# Shaping a Minibinder Against a DUF6950 Family Protein

Our target is a DUF6950 family protein from Pasteurellaceae, or possibly one domain of it: MRYLDWEKRLVDVIERHQNQPFLLGTLDCCQFARNCLVALSIENIPEIPNYNSLRDALSVLRELGGISGVAQYLTGKQSVSVLKAKRGDLLMIKSDDPVFNYQALAICVGNVALATGKNGPVPVNRDKWLKCWEI

We start from this 80-residue minibinder: MKKYFTQEEADKLIDEFMAILLARGLDYLRKRVAAGTPFDSLELYDFFREKIPDASDEKFDQLFIYVSHKVAEKVEEVLQ

Folding the sequences together gives this model.
Amino acid sequence: MRYLDWEKRLVDVIERHQNQPFLLGTLDCCQFARNCLVALSIENIPEIPNYNSLRDALSVLRELGGISGVAQYLTGKQSVSVLKAKRGDLLMIKSDDPVFNYQALAICVGNVALATGKNGPVPVNRDKWLKCWEI
Amino acid sequence: MKKYFTQEEADKLIDEFMAILLARGLDYLRKRVAAGTPFDSLELYDFFREKIPDASDEKFDQLFIYVSHKVAEKVEEVLQ
Repeated sequence: MRYLDWEKRLVDVIERHQNQPFLLGTLDCCQFARNCLVALSIENIPEIPNYNSLRDALSVLRELGGISGVAQYLTGKQSVSVLKAKRGDLLMIKSDDPVFNYQALAICVGNVALATGKNGPVPVNRDKWLKCWEI
Repeated sequence: MKKYFTQEEADKLIDEFMAILLARGLDYLRKRVAAGTPFDSLELYDFFREKIPDASDEKFDQLFIYVSHKVAEKVEEVLQ
């Protein structure tokens, strides 16, 4: 269930992430996605376990079951077809980073999704969308 | 990384890790690639960290990014 003004809240959180550098200690793609969910949903979104090194981040990822497992952990839901994706839904997308298994989290903003890039959110075209969680 | 760890040394360790993966069989690798996770990143991290324990975390993590790309390439090559 979402806040009544969830669209404004989502825009605000995305703007706060503009020009932020990539930070290893946050699983940047997953933390960005969580921050978006916290802004738009009235549900309690669990915190991602703490980490302060690349090895700790990889250990957390394995514990939660990969990027798809992080999404289920955050939402408490099973994935659905990306064809059902609407604005504010959580997506798993294909990335080019083998360290995180070529997968990342993103937020659907309509015709594109936004994922963390080197200097803030970057657009991700629909042909890269792999899984969807309805928020 | 050029003066601390040569490309030849990295390539040797990459080949050793590939031998471990190949020992698990091609069906194992096909399942990994189909799941979108050609290797276990934590397993690779620990394998390389054990072999070069003296590198700083920062230098090792930069090397690990490079090694991850190379292992992903080699897994794909083996399955062609």

The site on the target has two parts: a helix carrying L54, R55, L58, S59 and R62, and a loop running from D97 to Y102. The binder meets them with its third and fourth helices and the loop before helix 3. Every structure and binding effect you will meet here is computed, with none measured in a laboratory.

## 1. D46->Q

We build the D46->Q mutant from the starting design, and it is the weaker predicted binder. D46, on binder helix 3, forms a salt bridge with target R55. Glutamine holds no lasting contact, so the lost charge probably matters. We keep D46.

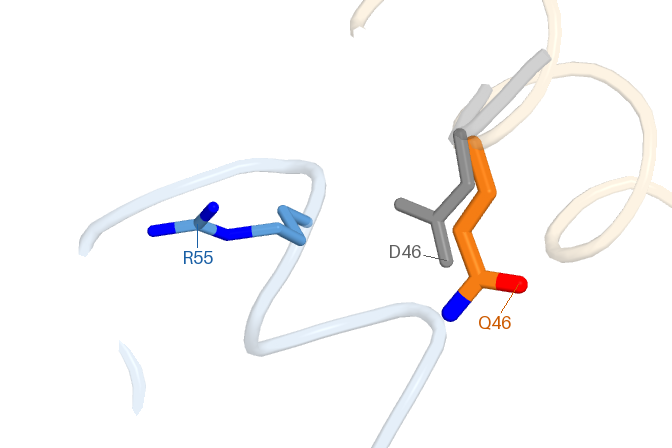
D46->Q beside target R55, with the old side chain gray, the new one orange and target residues blue. In every panel, a dashed line is a polar contact in that particular model; the description keeps to bonds found in a majority of the models.

## 2. S41->Y

In the model, S41->Y appears to compromise binding severely. This helix 3 serine rests against target L58 and hydrogen-bonds to the backbone of target V99. With tyrosine, no reliable binding arrangement emerges, perhaps because the ring cannot fit. Serine stays.

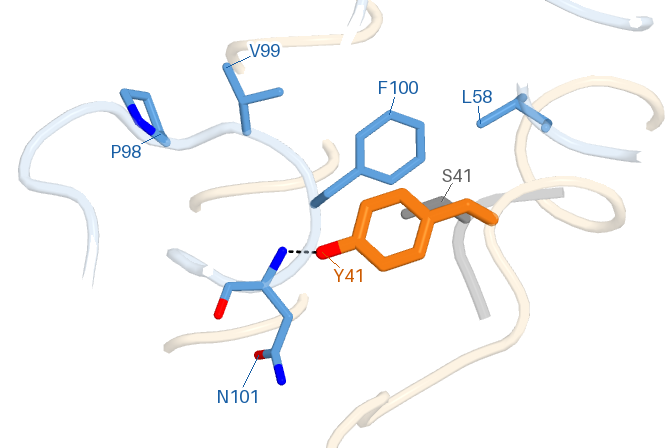
S41->Y with target L58 and loop residues P98 to N101.

## 3. D61->W

As a result of D61->W, predicted affinity is lost. D61, on helix 4, touches target L54. Tryptophan also reaches target L24, G25 and V99, but binder F64 loses target L58. Notice that a wider reach need not improve an interface. We keep D61.

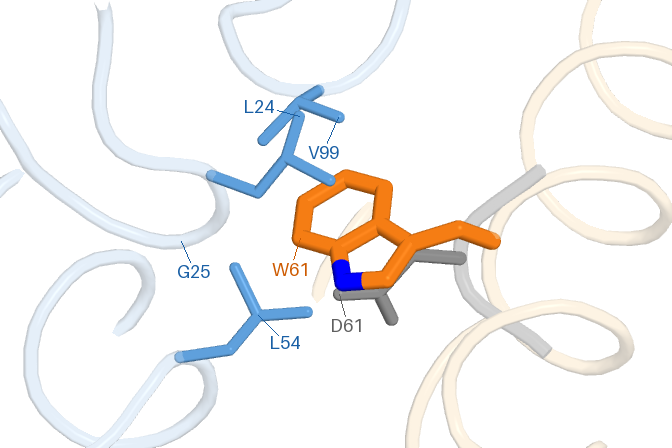
D61->W with target L24, G25, L54 and V99, the old binder laid onto the new pose.

## 4. F64->D

The F64->D mutant is predicted to bind more weakly. From helix 4, phenylalanine covers target L54, L58 and V99, while aspartate retains only V99. New hydrogen bonds appear elsewhere, but a charge probably suits this greasy patch poorly. We set it aside.

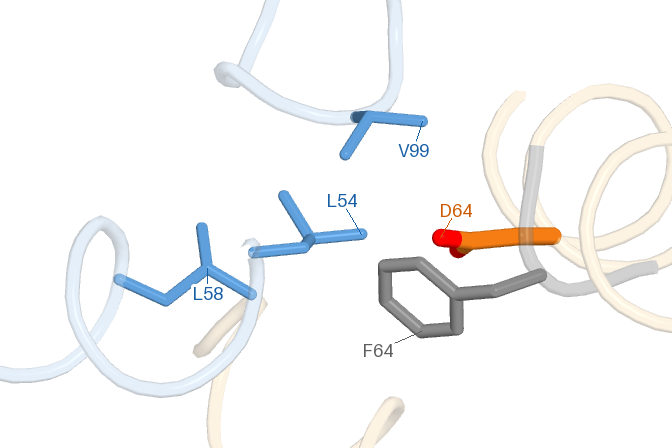
F64->D facing target L54, L58 and V99.

## 5. I65->R

I65->R appears to boost modelled binding. Isoleucine, on helix 4, only grazes target V99. Arginine lies against that valine and forms a salt bridge with target D97, so its length and charge both seem useful. Binder H69 also gains a hydrogen bond to target Y102. This becomes the best design so far.

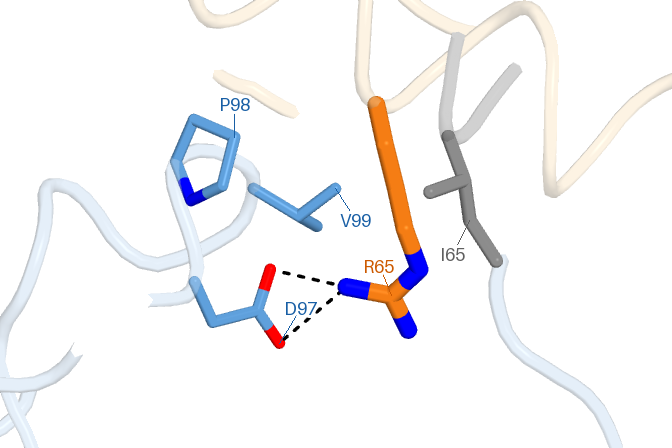
I65->R with target D97, P98 and V99.

## 6. T37->G

With T37->G, predicted affinity is essentially neither gained nor lost. In the best design so far, this loop threonine only brushes target N101, and glycine does likewise. The side chain seems to contribute little, and we leave T37 in place.

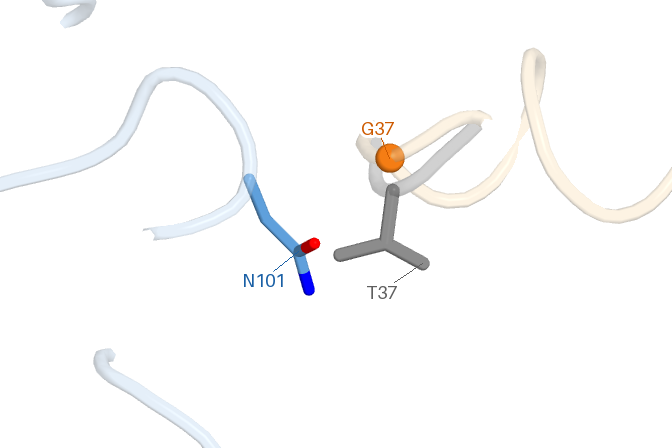
T37->G near target N101, the old binder laid onto the new pose.

## 7. R65->L

Built from the best design so far, R65->L is the weaker predicted binder. Leucine touches target P98 but gives up arginine's contacts with target D97 and V99. Both leucine and isoleucine trail arginine, which suggests that hydrophobic contact cannot replace the charge pair. R65 stays.

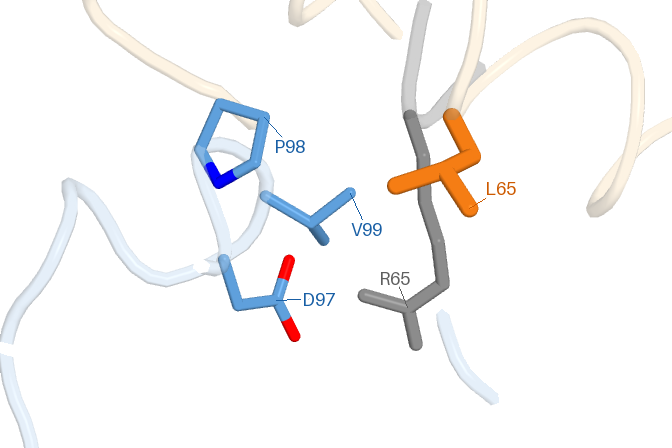
R65->L with target D97, P98 and V99.

## 8. D61->W

Now with R65 present, D61->W appears to compromise predicted binding severely. Tryptophan keeps aspartate's contact with target L54 and adds target V99, while binder S68 loses that valine. Again, the bulky ring may be displacing its neighbours. We discard it.

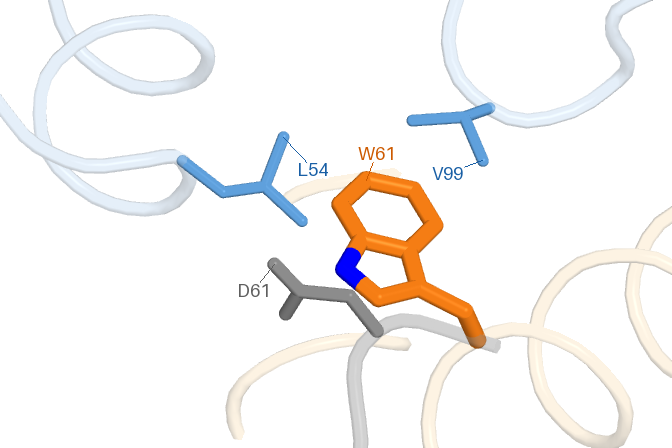
D61->W with target L54 and V99.

## 9. F39->Y

After F39->Y, computed affinity is about the same. The loop phenylalanine skims target P98 and N101, and tyrosine hydrogen-bonds to the P98 backbone. Binder D61 and S68 lose some packing, which may offset the new bond. We keep F39.

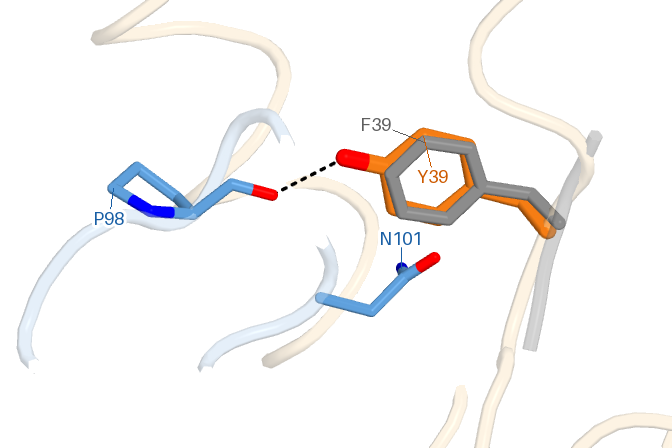
F39->Y beside target P98 and N101.

## 10. D40->N

The D40->N mutant is a far weaker predicted binder. D40, in the binder loop, forms a salt bridge with target R62. Asparagine finds no steady partner, and helix 4 loses contacts with the target loop. Since the side chains are similar in size, charge is the likely cause. D40 stays.

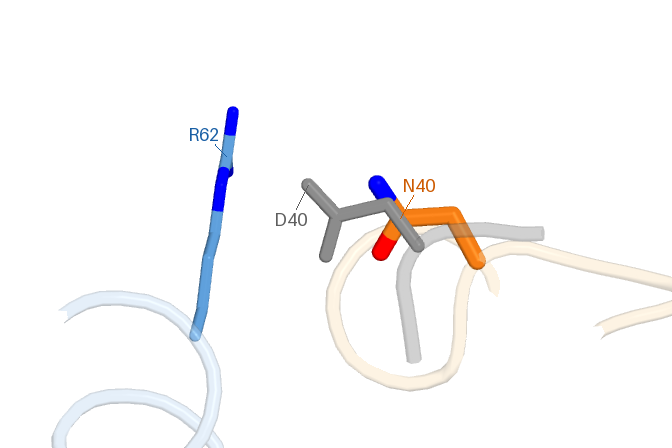
D40->N beside target R62.

## 11. F64->M

According to the model, F64->M appears to boost binding. Phenylalanine currently presses against target L58 and V99, whereas methionine hardly reaches V99, so the contacts do not explain the gain. Recalling aspartate, we might infer a preference for something nonpolar but flexible. M64 joins R65 in the best design so far.

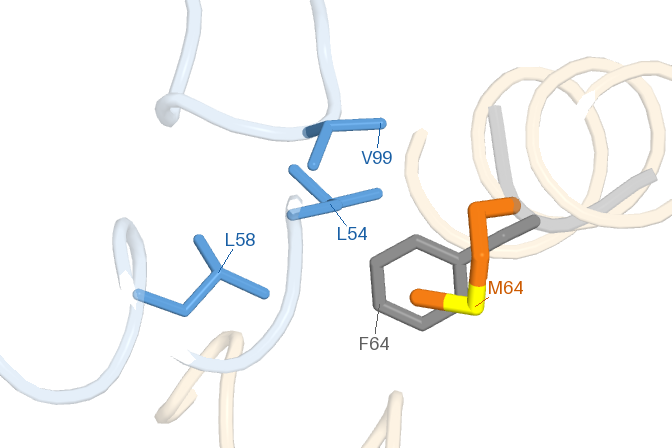
F64->M facing target L54, L58 and V99.

## 12. E43->R

As a result of E43->R, much predicted affinity is lost. This helix 3 glutamate only just touches target R62, and arginine makes no stable contact. But charges act at a distance, and we have probably turned attraction into repulsion. We keep E43.

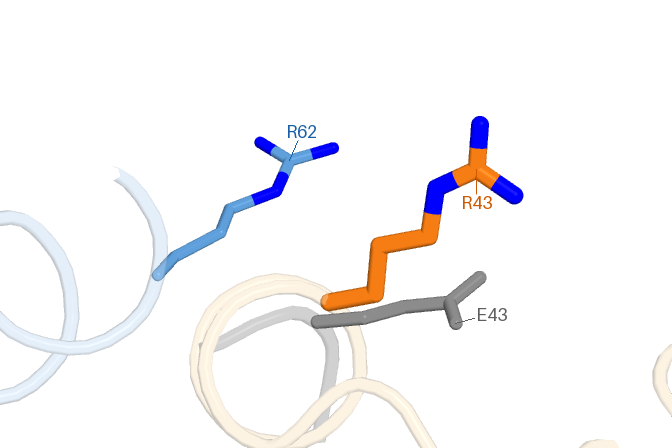
E43->R near target R62.

## 13. L42->M

The L42->M mutant is predicted to bind far more weakly. From helix 3, leucine nestles among target R55, L58, S59 and R62. Methionine keeps all but R55, a small change for so large a drop. Leucine's branched shape may matter, and it stays.

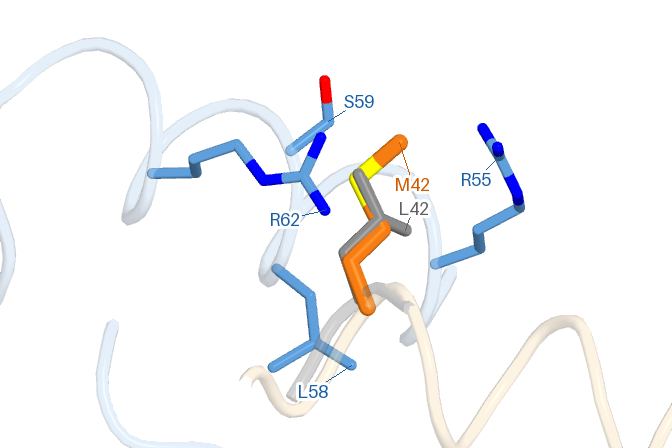
L42->M among target R55, L58, S59 and R62.

## 14. P38->G

P38->G appears to compromise modelled binding. The loop proline leans on target N101. Glycine loses that contact, and binder G36 loses its backbone hydrogen bond to target Q103. Proline's rigidity plausibly holds this loop in shape, and we retain it.

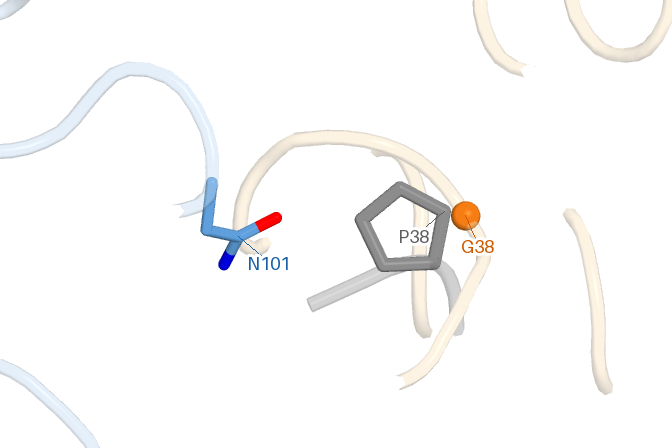
P38->G beside target N101.

## 15. Y45->E

With Y45->E, predicted affinity falls sharply. This helix 3 tyrosine spreads over target L54, R55 and L58, and the glutamate mutant cannot be placed with confidence. Even near a target arginine, an acid apparently cannot replace a broad aromatic surface. Y45 stays.

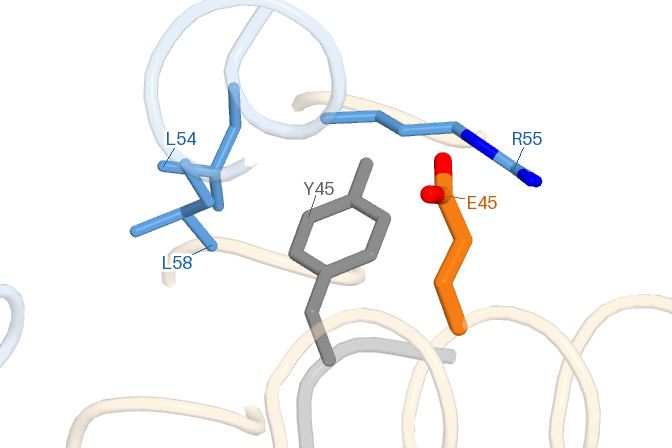
Y45->E with target L54, R55 and L58.

## 16. R49->E

The R49->E mutant is the stronger predicted binder. Arginine, on helix 3, has no regular target partner, while glutamate forms a salt bridge with target R55. The binder also shifts, and its D40 trades target R62 for a hydrogen bond to target N101. Either new attraction or relieved repulsion could explain the gain. We carry E49 forward.

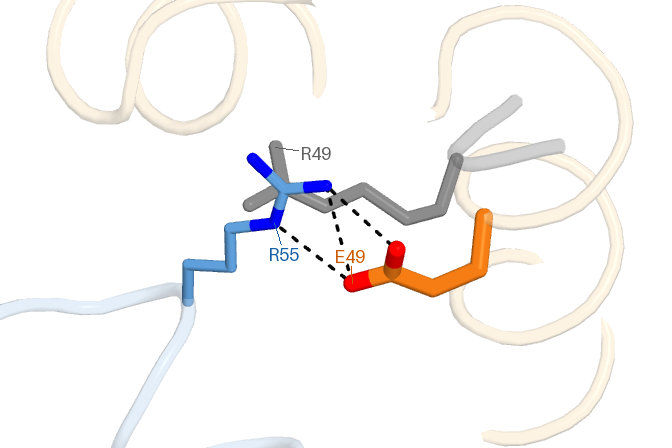
R49->E beside target R55, the old binder laid onto the new pose.

## 17. E49->S

In the prediction, E49->S appears to be neutral. Serine gives up the bridge to target R55, while binder F60 gains contact with target L54 and L58. So removing arginine may have mattered more than adding glutamate, though the new packing could be compensating. We keep E49.

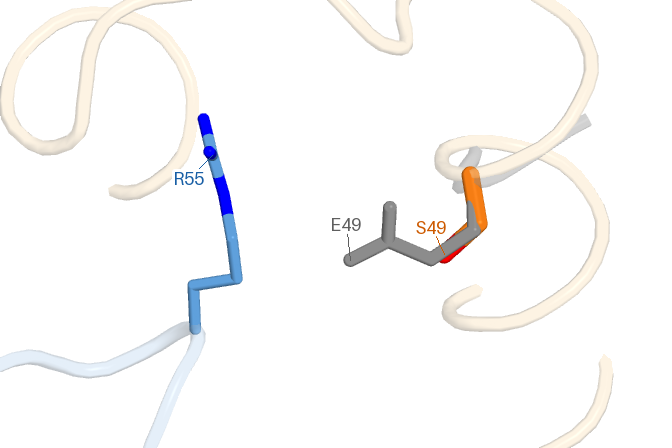
E49->S beside target R55.

## 18. D61->A

After D61->A, predicted affinity is roughly unchanged. In the shifted pose, aspartate hydrogen-bonds to the backbone of target L54 and R55 and rests against L54. Alanine keeps only the packing. Those bonds seem dispensable, and tryptophan's trouble was more likely its bulk. D61 stays.

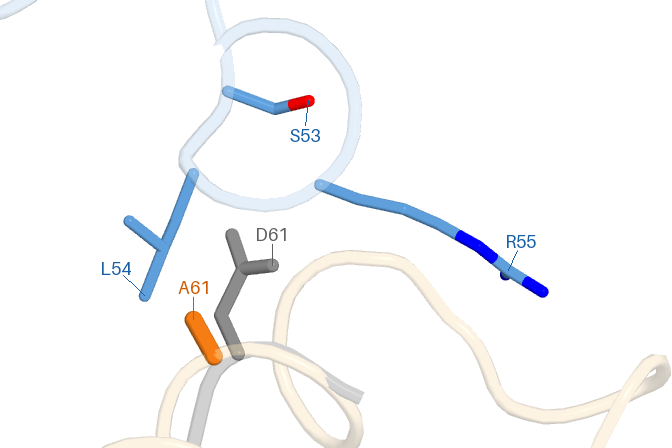
D61->A with target S53, L54 and R55.

## What the target asks of a binder

The best design overall carries I65->R, F64->M and R49->E. It has a confidently modelled interface and is predicted to bind far better than our starting point.

Here is its sequence: MKKYFTQEEADKLIDEFMAILLARGLDYLRKRVAAGTPFDSLELYDFFEEKIPDASDEKFDQLMRYVSHKVAEKVEEVLQ

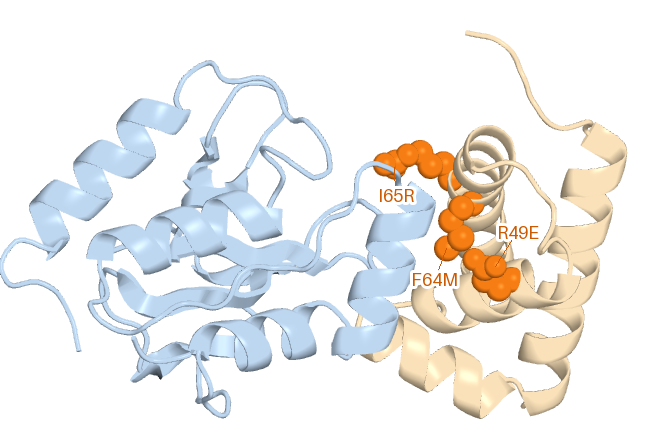
The final complex, with the target pale blue, the binder pale orange and side chains that differ from the start as orange spheres.

So what do the predictions favor? First, matched charges. Facing target R55 and R62, they favor acids at binder positions 40, 43 and 46, and glutamate or serine over arginine at 49. The first three were tested before the pose shifted, and in the final complex it is binder D46 that pairs with target R62. Facing target D97, the preference reverses, to arginine at binder position 65.

Second, they favor a close fit. On the binder, branched L42 and aromatic Y45 lie along the target helix, and flexible, nonpolar M64 ends up against target L54 and L58. The binder's small S41 and rigid P38 meet the target loop. There is some freedom too, since binder position 37 tolerates glycine, 39 tyrosine and 61 alanine.

Finally, the predictions tell us what to avoid in the binder: large rings at 41 or 61, acids at 45 or 64, methionine at 42, glycine at 38, and positive charge facing the target's arginines.